User: The target is a DNA-binding protein from Fusobacterium, possibly just one domain of it.

Target sequence: MVNIQNPTELYILKRLKELSEEDQLLAEEMVRSLGEWCRVEEVASYLKKSTRSIYQRIANDEIISRHYGNSVIIFTRSLIFILEKRENWKRSK

Starting nanobody, numbered sequentially along the chain: EVQLVESGGGLVQAGESLRLSCAASGSISSFILFGWYRQPPGKQREGVAAISRSGGAKYAESVKGRFAISKANAKNTVYLQMNSLRPEDTAVYYCKVSNLSSAYWGQGTQVTVSS

Predicted starting complex, target first:
Amino acid sequence: MVNIQNPTELYILKRLKELSEEDQLLAEEMVRSLGEWCRVEEVASYLKKSTRSIYQRIANDEIISRHYGNSVIIFTRSLIFILEKRENWKRSK
Amino acid sequence: EVQLVESGGGLVQAGESLRLSCAASGSISSFILFGWYRQPPGKQREGVAAISRSGGAKYAESVKGRFAISKANAKNTVYLQMNSLRPEDTAVYYCKVSNLSSAYWGQGTQVTVSS
């Protein structure tokens, strides 16, 4: 459950309700791996990205985050919107 | 990198069943998502069924209750069991496997359902 803090989060939550069947399964697999909420360091390791790039995504309101004590935690399902997937069956020269 | 080869397509009568297979050239254990898509004549490719690494499955509304997706990791193969086939199921069926960064597609197998 996510308590909405601003309009950008409402938009993200609406997009999550509209995910394709494929993306719903992908989001569930991410939650299975990371939990419903996860730390920035865990996201960085999982996506093979720097923590700096994850903080930039937070700063750009691309994913949902919260302060929990001295830590930043991320709503795992919202990570679906920052994946950089490539189609690889066809190669350019 | 992986290559996918679909098989099991063909011509059948309405009401009959087919089982599609998608054989991977290598291990599928590192992939997260496995799916079947189809392209009916003159139409855009559409999703049919998907199954995740953990076994959760989802289906297009038009095939729920008739089609079942499964996979066998030991055989590096994804399946689509297609029951109670209808003429509108006629399409080229494609297999897809993906991880967080990449998706791989097969070349497709034709399924034709006559009335």

Expert: Every structure and binding outcome here is predicted from modeled complexes, not measured.

User: The binder's Leu33, in CDR1, rests against the target's Glu22 and Leu25. Does p.Leu33Val leave predicted binding unchanged?

Expert: No, predicted binding goes up, and this mutant becomes the parent. Valine keeps those contacts and adds the target's Leu26, while binder Lys58 gains a salt bridge to target Glu28. The shorter side chain may let the binder sit closer to this helix.

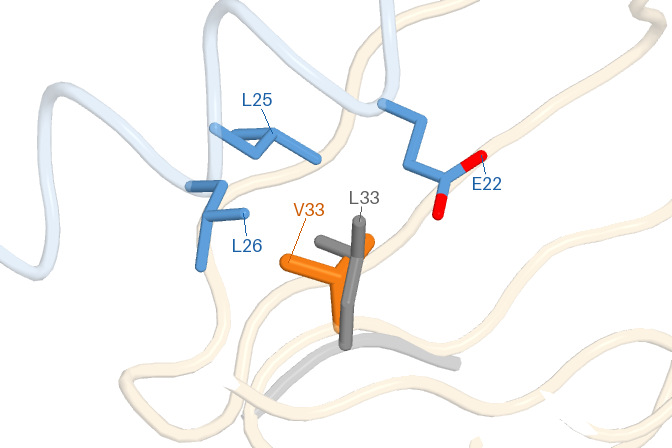
The p.Leu33Val site with target Glu22, Leu25 and Leu26, showing the old side chain in gray, the new in orange and target residues in blue. In every panel, a dashed line is a polar contact in that particular model; the discussion ignores those that don't recur across predictions.

User: Binder Tyr59 grazes target Glu21, and binder Ser102 brushes target Lys85, Arg86 and Asn88. My colleague thinks p.Tyr59Arg with p.Ser102Gly binds more poorly than the parent. Is that the prediction?

Expert: Yes, predicted binding is far weaker, so the parent stays. Arg59 still grazes Glu21, and Gly102 brushes only Arg86. The framework's Arg45 and Tyr94 lose the target's Trp89. Such faint contacts at the mutated sites explain little, and neither mutation can be singled out.

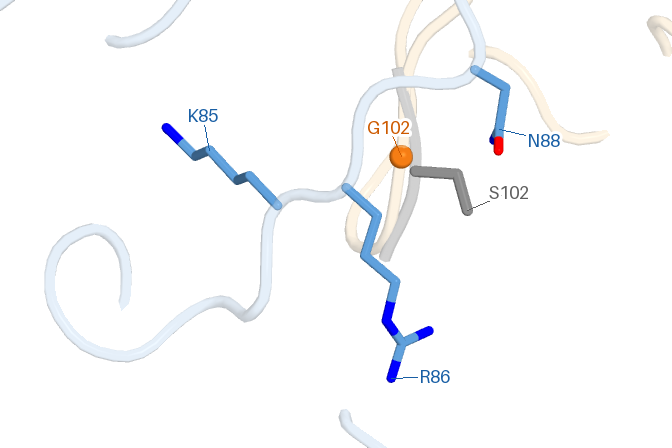
The p.Ser102Gly site with target Lys85, Arg86 and Asn88.

User: In CDR2, Arg53 skims the target's Glu29, and Ser54 hydrogen-bonds to its Glu29 and Arg32. In what direction, if any, would p.Arg53Ile with p.Ser54Gly move binding?

Expert: Downward, by prediction, and both are dropped. Neither new residue keeps a steady hold on the target, and binder Ser52 also loses Glu29. Despite new contacts around target Glu21, removing polar partners from this charged patch probably costs more.

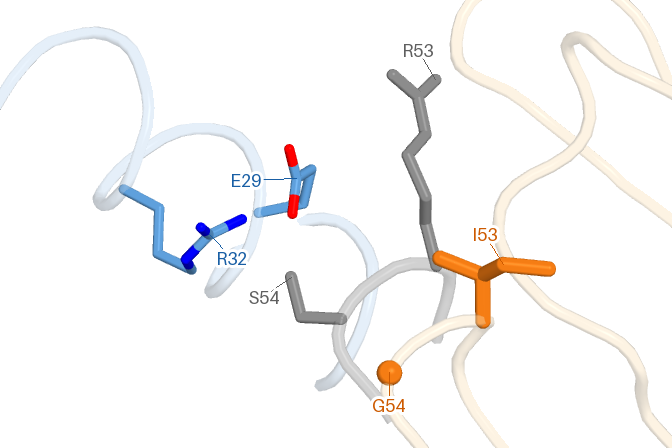
The p.Arg53Ile and p.Ser54Gly sites with target Glu29 and Arg32.

User: Asn99, in CDR3, lies just within reach of the target's Leu26 and Lys85. Does p.Asn99Thr leave binding unchanged?

Expert: Yes, predicted binding is about the same, and the parent is kept. Threonine only brushes Lys85, so this side chain probably contributes little.

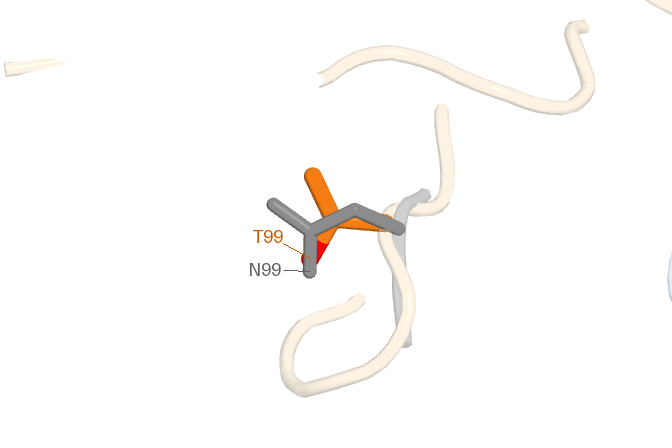
The p.Asn99Thr site, with no target residue close enough to be drawn.

User: Binder Leu100 nestles among target Met30, Tyr46 and Leu83, and binder Tyr104 lies against target Asn88. Is my colleague right to expect poorer binding from p.Leu100Pro with p.Tyr104Gln?

Expert: Yes, the prediction is much poorer, and neither is kept. Proline retains leucine's partners and adds target Leu26, but Gln104 makes no lasting contact, and binder Ser101 loses its backbone hydrogen bond to target Arg86. Proline's constrained backbone, the missing ring, or both may unsettle CDR3.

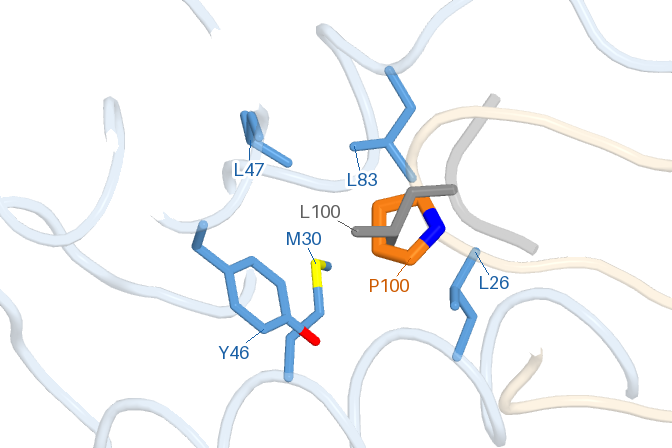
The p.Leu100Pro site with target Leu26, Met30, Tyr46, Leu47 and Leu83.

User: Which way, if any, would p.Leu100Gly alone move binding, given that leucine's contacts with target Met30, Tyr46 and Leu83?

Expert: Sharply downward in the prediction, so leucine stays. Glycine only skims the target's Leu26 and residues 83 to 85, and binder Ser98 loses a hydrogen bond to target Glu22. The likely cost is an empty hydrophobic pocket and a looser loop.

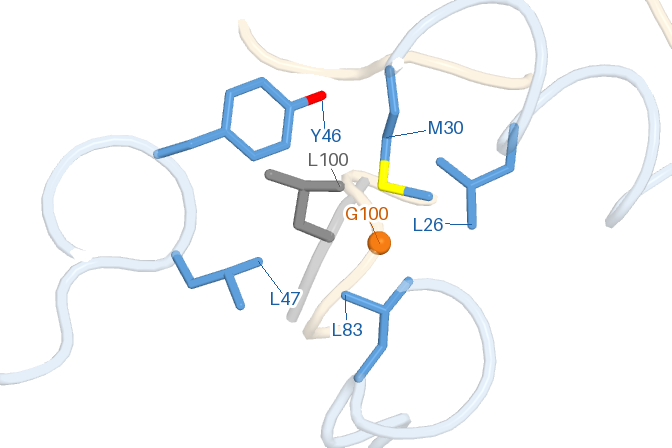
The p.Leu100Gly site with target Leu26, Met30, Tyr46, Leu47 and Leu83.

User: Binder Ser54 hydrogen-bonds to target Glu29 and Arg32. Binder Lys58 lies along target Glu21, Gln24 and Leu25 and pairs with Glu28. Does p.Ser54Lys with p.Lys58Tyr leave binding unchanged?

Expert: No, predicted binding drops steeply, and the parent stands. Tyr58 keeps the packing but replaces the salt bridge with a hydrogen bond. Lys54 touches Arg32 without serine's hydrogen bonds. Binder Arg53 gains a salt bridge to Glu29, but Ser52 loses that residue. Weakened polar pairing at either site could be responsible.

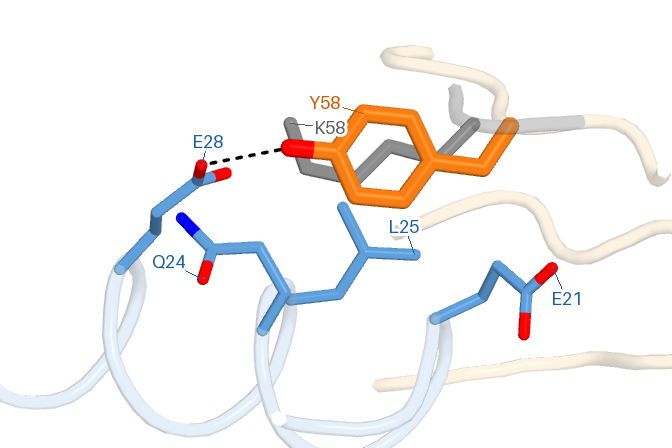
The p.Lys58Tyr site with target Glu21, Gln24, Leu25 and Glu28.

User: Binder Leu100 contacts target Met30, Tyr46 and Leu83, while Ala103 pairs its backbone with target Arg86 and Asn88. My colleague expects p.Leu100Tyr with p.Ala103Gly to bind more poorly. What is your opinion?

Expert: No, it is predicted to bind more strongly, and it becomes the parent. Tyrosine additionally reaches the target's Leu26 and Leu47 and hydrogen-bonds to Tyr46 and the backbone of Met30. Gly103 preserves the backbone pairing, and binder Arg53 gains a salt bridge to target Glu29. A better-filled pocket is a plausible reason, though glycine may share the credit.

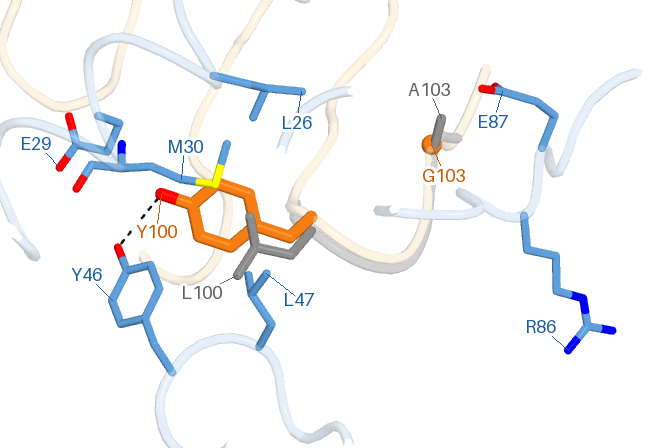
The p.Leu100Tyr and p.Ala103Gly sites with target Leu26, Met30, Tyr46, Leu47, Arg86 and Glu87.

User: Binder Tyr104 still lies against target Asn88. In what direction, if any, would p.Tyr104Gln alone move binding?

Expert: Downward, as modeled, so tyrosine is retained. Glutamine finds no stable partner, binder Ser101 and Gly103 lose their backbone bonds to target Arg86, and binder Lys96 loses a salt bridge to target Glu87. The ring apparently helps keep CDR3 aligned with the target's strand.

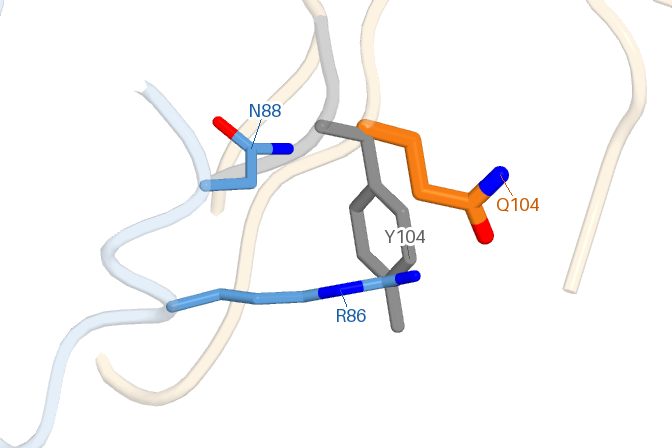
The p.Tyr104Gln site with target Arg86 and Asn88.

User: Binder Tyr100 fills the pocket formed by target Leu26, Met30, Tyr46, Leu47 and Leu83. Does p.Tyr100Ser leave binding unchanged?

Expert: No, predicted binding goes down, and the parent remains. Serine reaches only Leu83, and binder Arg53 loses its salt bridge. A hydroxyl without hydrophobic bulk seems insufficient here.

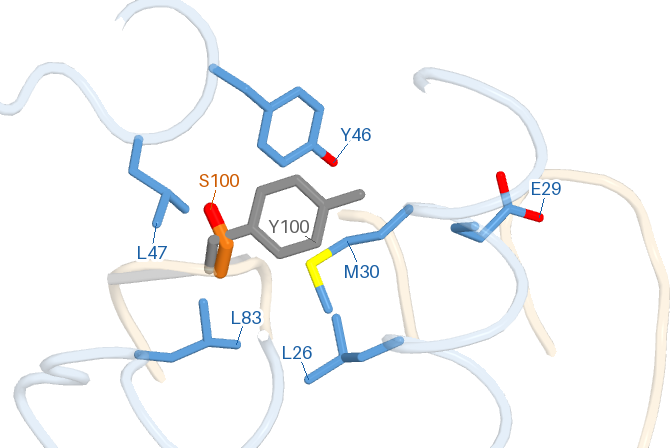
The p.Tyr100Ser site with target Leu26, Glu29, Met30, Tyr46, Leu47 and Leu83.

User: Binder Ser52 touches target Leu25, and Gly103 makes backbone bonds to target Arg86 and Asn88. Would p.Ser52Glu with p.Gly103Leu bind more poorly, as my colleague thinks?

Expert: Yes, far more poorly by prediction, and both are discarded. Glu52 forms a salt bridge with target Arg32 but sits near the like-charged Glu29. Leu103 keeps the backbone bonds and presses against target Lys85 and Glu87, while binder Lys96 loses its bridge to Glu87. Repulsion, crowding or both may outweigh the added contacts.

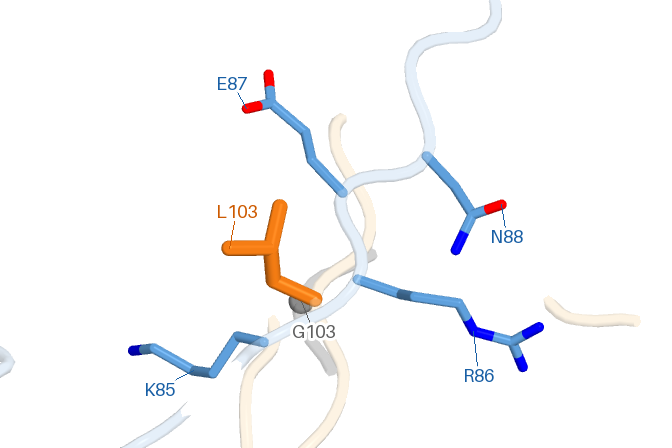
The p.Gly103Leu site with target Lys85, Arg86, Glu87 and Asn88.

User: Binder Lys58 spans target Glu21, Gln24 and Leu25 to pair with Glu28, and Tyr59 grazes Glu21. Where, if anywhere, would p.Lys58Trp with p.Tyr59Asn move binding?

Expert: Downward in the model, leaving the parent in place. Tryptophan contacts only Glu21, and Asn59 loses touch with the target. Lysine's flexible chain and positive tip probably suit this acidic surface better than a ring, although the mutation at 59 may also matter.

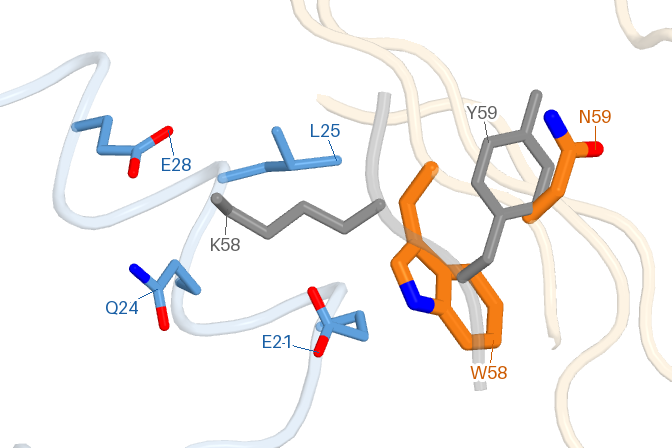
The p.Lys58Trp and p.Tyr59Asn sites with target Glu21, Gln24, Leu25 and Glu28.

User: Binder Val33 sits against target Glu22, Leu25 and Leu26, and binder Arg53 forms a salt bridge with target Glu29. Does p.Val33Leu with p.Arg53Leu leave binding unchanged?

Expert: No, predicted binding falls a long way, so neither carries forward. Leu33 keeps valine's partners, but Leu53 only skims Glu29, and binder Lys58 loses its bridge to target Glu28. Reversing the earlier valine gain and removing a positive charge probably both hurt.

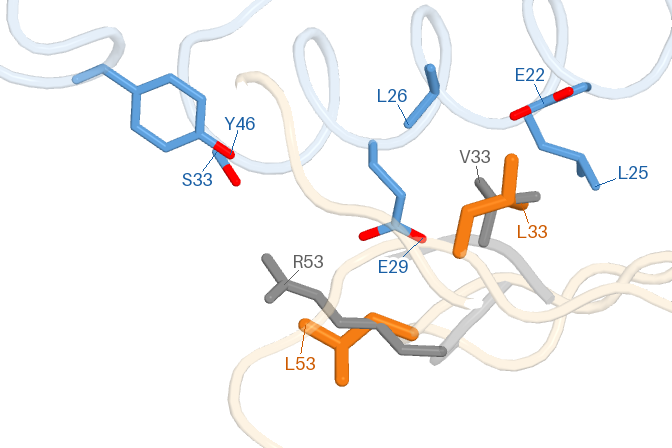
The p.Val33Leu and p.Arg53Leu sites with target Glu22, Leu25, Leu26 and Glu29.

User: Binder Tyr100 hydrogen-bonds to target Met30 and Tyr46 in its pocket, and Ser102 brushes target Lys85, Arg86 and Asn88. My colleague predicts poorer binding for p.Tyr100Phe with p.Ser102Ala. Do you agree?

Expert: No, predicted binding is comparable, and the parent is unchanged. Phenylalanine gives up the hydrogen bonds but keeps the pocket contacts and adds target Glu29, while Ala102 stays peripheral. This suggests that the ring matters more than its hydroxyl.

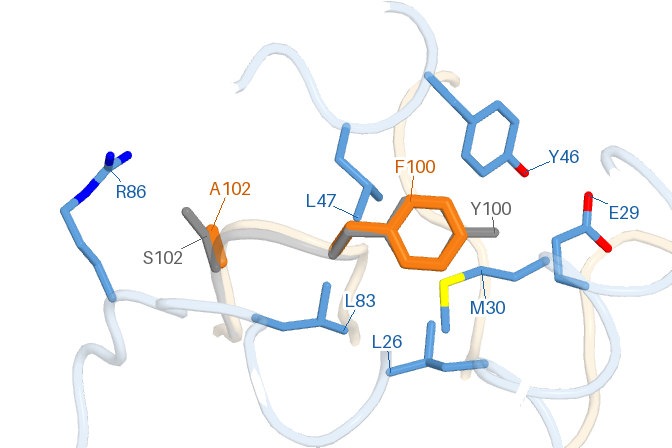
The p.Tyr100Phe and p.Ser102Ala sites with target Leu26, Glu29, Met30, Tyr46, Leu47, Leu83 and Arg86.

User: Binder Ser101 makes a backbone hydrogen bond with target Arg86. In what direction, if any, would p.Ser101Asp move binding?

Expert: Neither way: predicted binding roughly stays put, and so does the parent. Aspartate keeps the backbone bond, and its charge finds no partner, which probably explains the lack of effect.

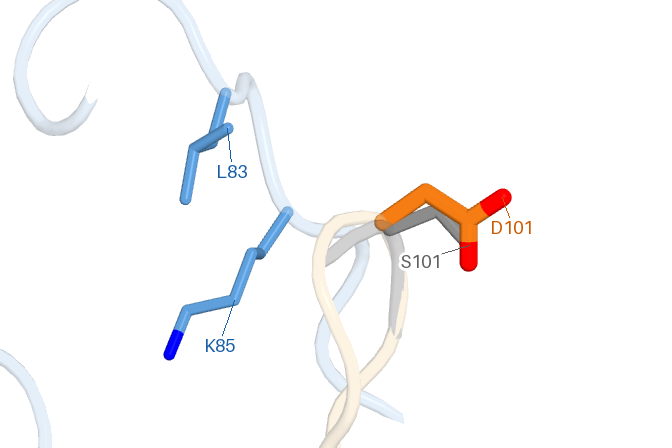
The p.Ser101Asp site with target Leu83 and Lys85.

User: Binder Val33 contacts target Glu22, Leu25 and Leu26, and Tyr104 contacts target Asn88. Does p.Val33Ile with p.Tyr104Asp leave binding unchanged?

Expert: No, predicted binding is much weaker, and both are set aside. Isoleucine keeps valine's partners, but Asp104 has no steady contact. Binder Lys96 loses its bridge to target Glu87, and Tyr100 its bond to target Met30. The missing ring is a likely cause, as with glutamine, though isoleucine's extra bulk may contribute.

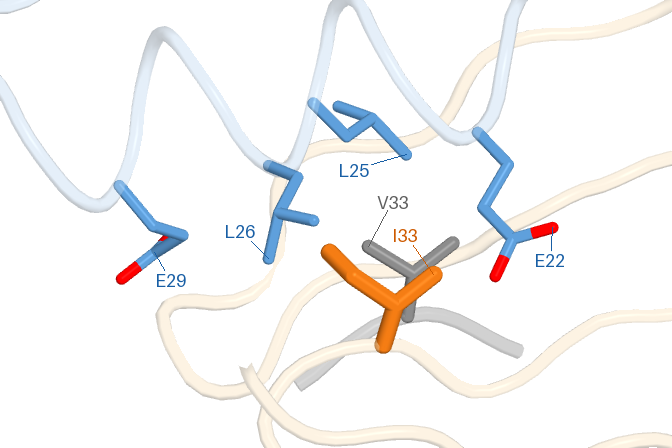
The p.Val33Ile site with target Glu22, Leu25, Leu26 and Glu29.

User: Binder Ser54 now rests against target Arg32, and Gly103 pairs with the backbone of target Arg86 and Asn88. Is my colleague right that p.Ser54Glu with p.Gly103Arg would bind more poorly?

Expert: Yes, that is the prediction, and the parent is retained. Glu54 lies near the negative target Glu29. Arg103 keeps the backbone bonds and forms salt bridges with target Glu22 and Glu87, but it approaches the positive Lys85, and binder Lys96 loses Glu87. Arginine may merely displace an existing partner, while both mutations add repulsion.

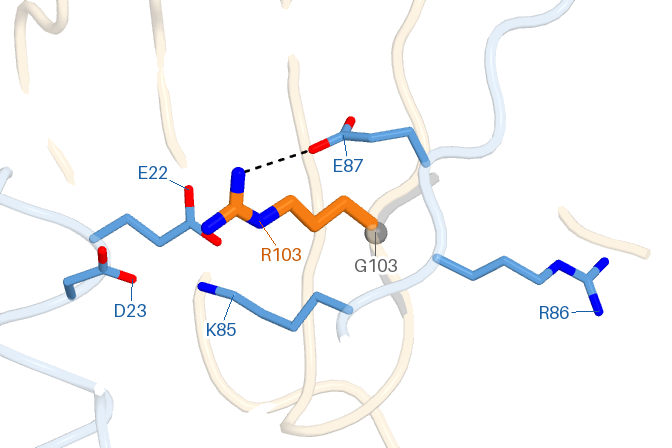
The p.Gly103Arg site with target Glu22, Asp23, Lys85, Arg86 and Glu87.

User: Binder Tyr100 occupies the pocket around target Met30 and Tyr46, and Ser101 bonds to target Arg86 through its backbone. Which way, if any, would p.Tyr100Phe with p.Ser101Phe move binding?

Expert: Upward, by prediction, making this mutant the parent. Phe100 fills the pocket without tyrosine's hydrogen bonds. Phe101 keeps the backbone bond and newly lies against the target's Leu47 and Lys48. Since the earlier mutant with Phe100 was roughly neutral, the added ring at 101 is the likelier source of the gain, though it is not tested alone.

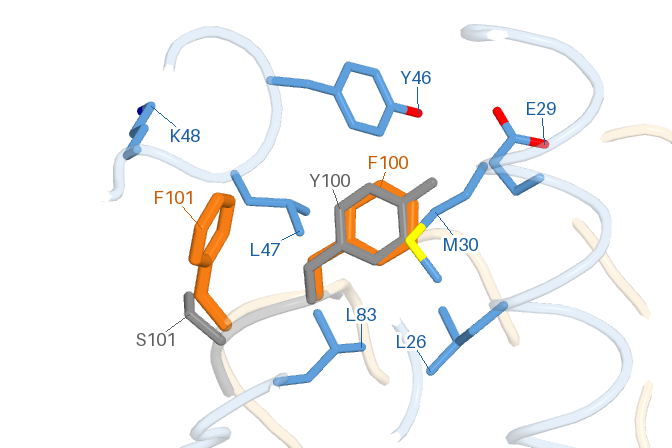
The p.Tyr100Phe and p.Ser101Phe sites with target Leu26, Met30, Tyr46, Leu47, Lys48 and Leu83.

User: Which design is best overall?

Expert: That one, which carries p.Leu33Val, p.Leu100Phe, p.Ser101Phe and p.Ala103Gly. It is predicted to bind far better than the starting nanobody, with a confidently modeled interface.

Final sequence: EVQLVESGGGLVQAGESLRLSCAASGSISSFIVFGWYRQPPGKQREGVAAISRSGGAKYAESVKGRFAISKANAKNTVYLQMNSLRPEDTAVYYCKVSNFFSGYWGQGTQVTVSS

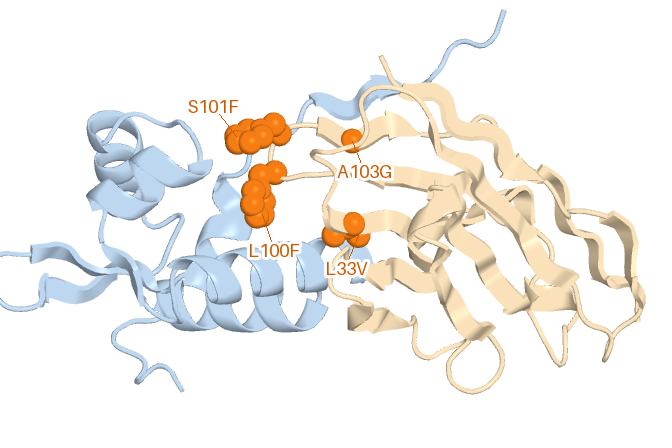
The final complex, with the target in pale blue, the binder in pale orange and side chains that differ from the start as orange spheres.

User: What does this target want from a binder?

Expert: The predictions favor an aromatic ring at binder position 100, filling the target's pocket of Leu26, Met30, Tyr46, Leu47 and Leu83, and probably another at 101 against Leu47 and Lys48. They favor CDR3 backbone pairing with target Arg86 and Asn88, with a small residue at 103 and Tyr104 alongside. Binder Trp105 and Tyr94 also contact target Trp89, though neither is varied.

Against the target's acidic helix, they favor a compact valine at binder position 33 and positive side chains: Arg53 for target Glu29, Lys58 for Glu28, and Lys96 for Glu22 and the strand's Glu87.

They disfavor glycine or serine at binder position 100 and losing the ring at 104. On the less certain evidence of paired mutations, they also disfavor proline at 100, acidic residues at 52 or 54, bulk at 103, and giving up the positive charge at 53 or 58.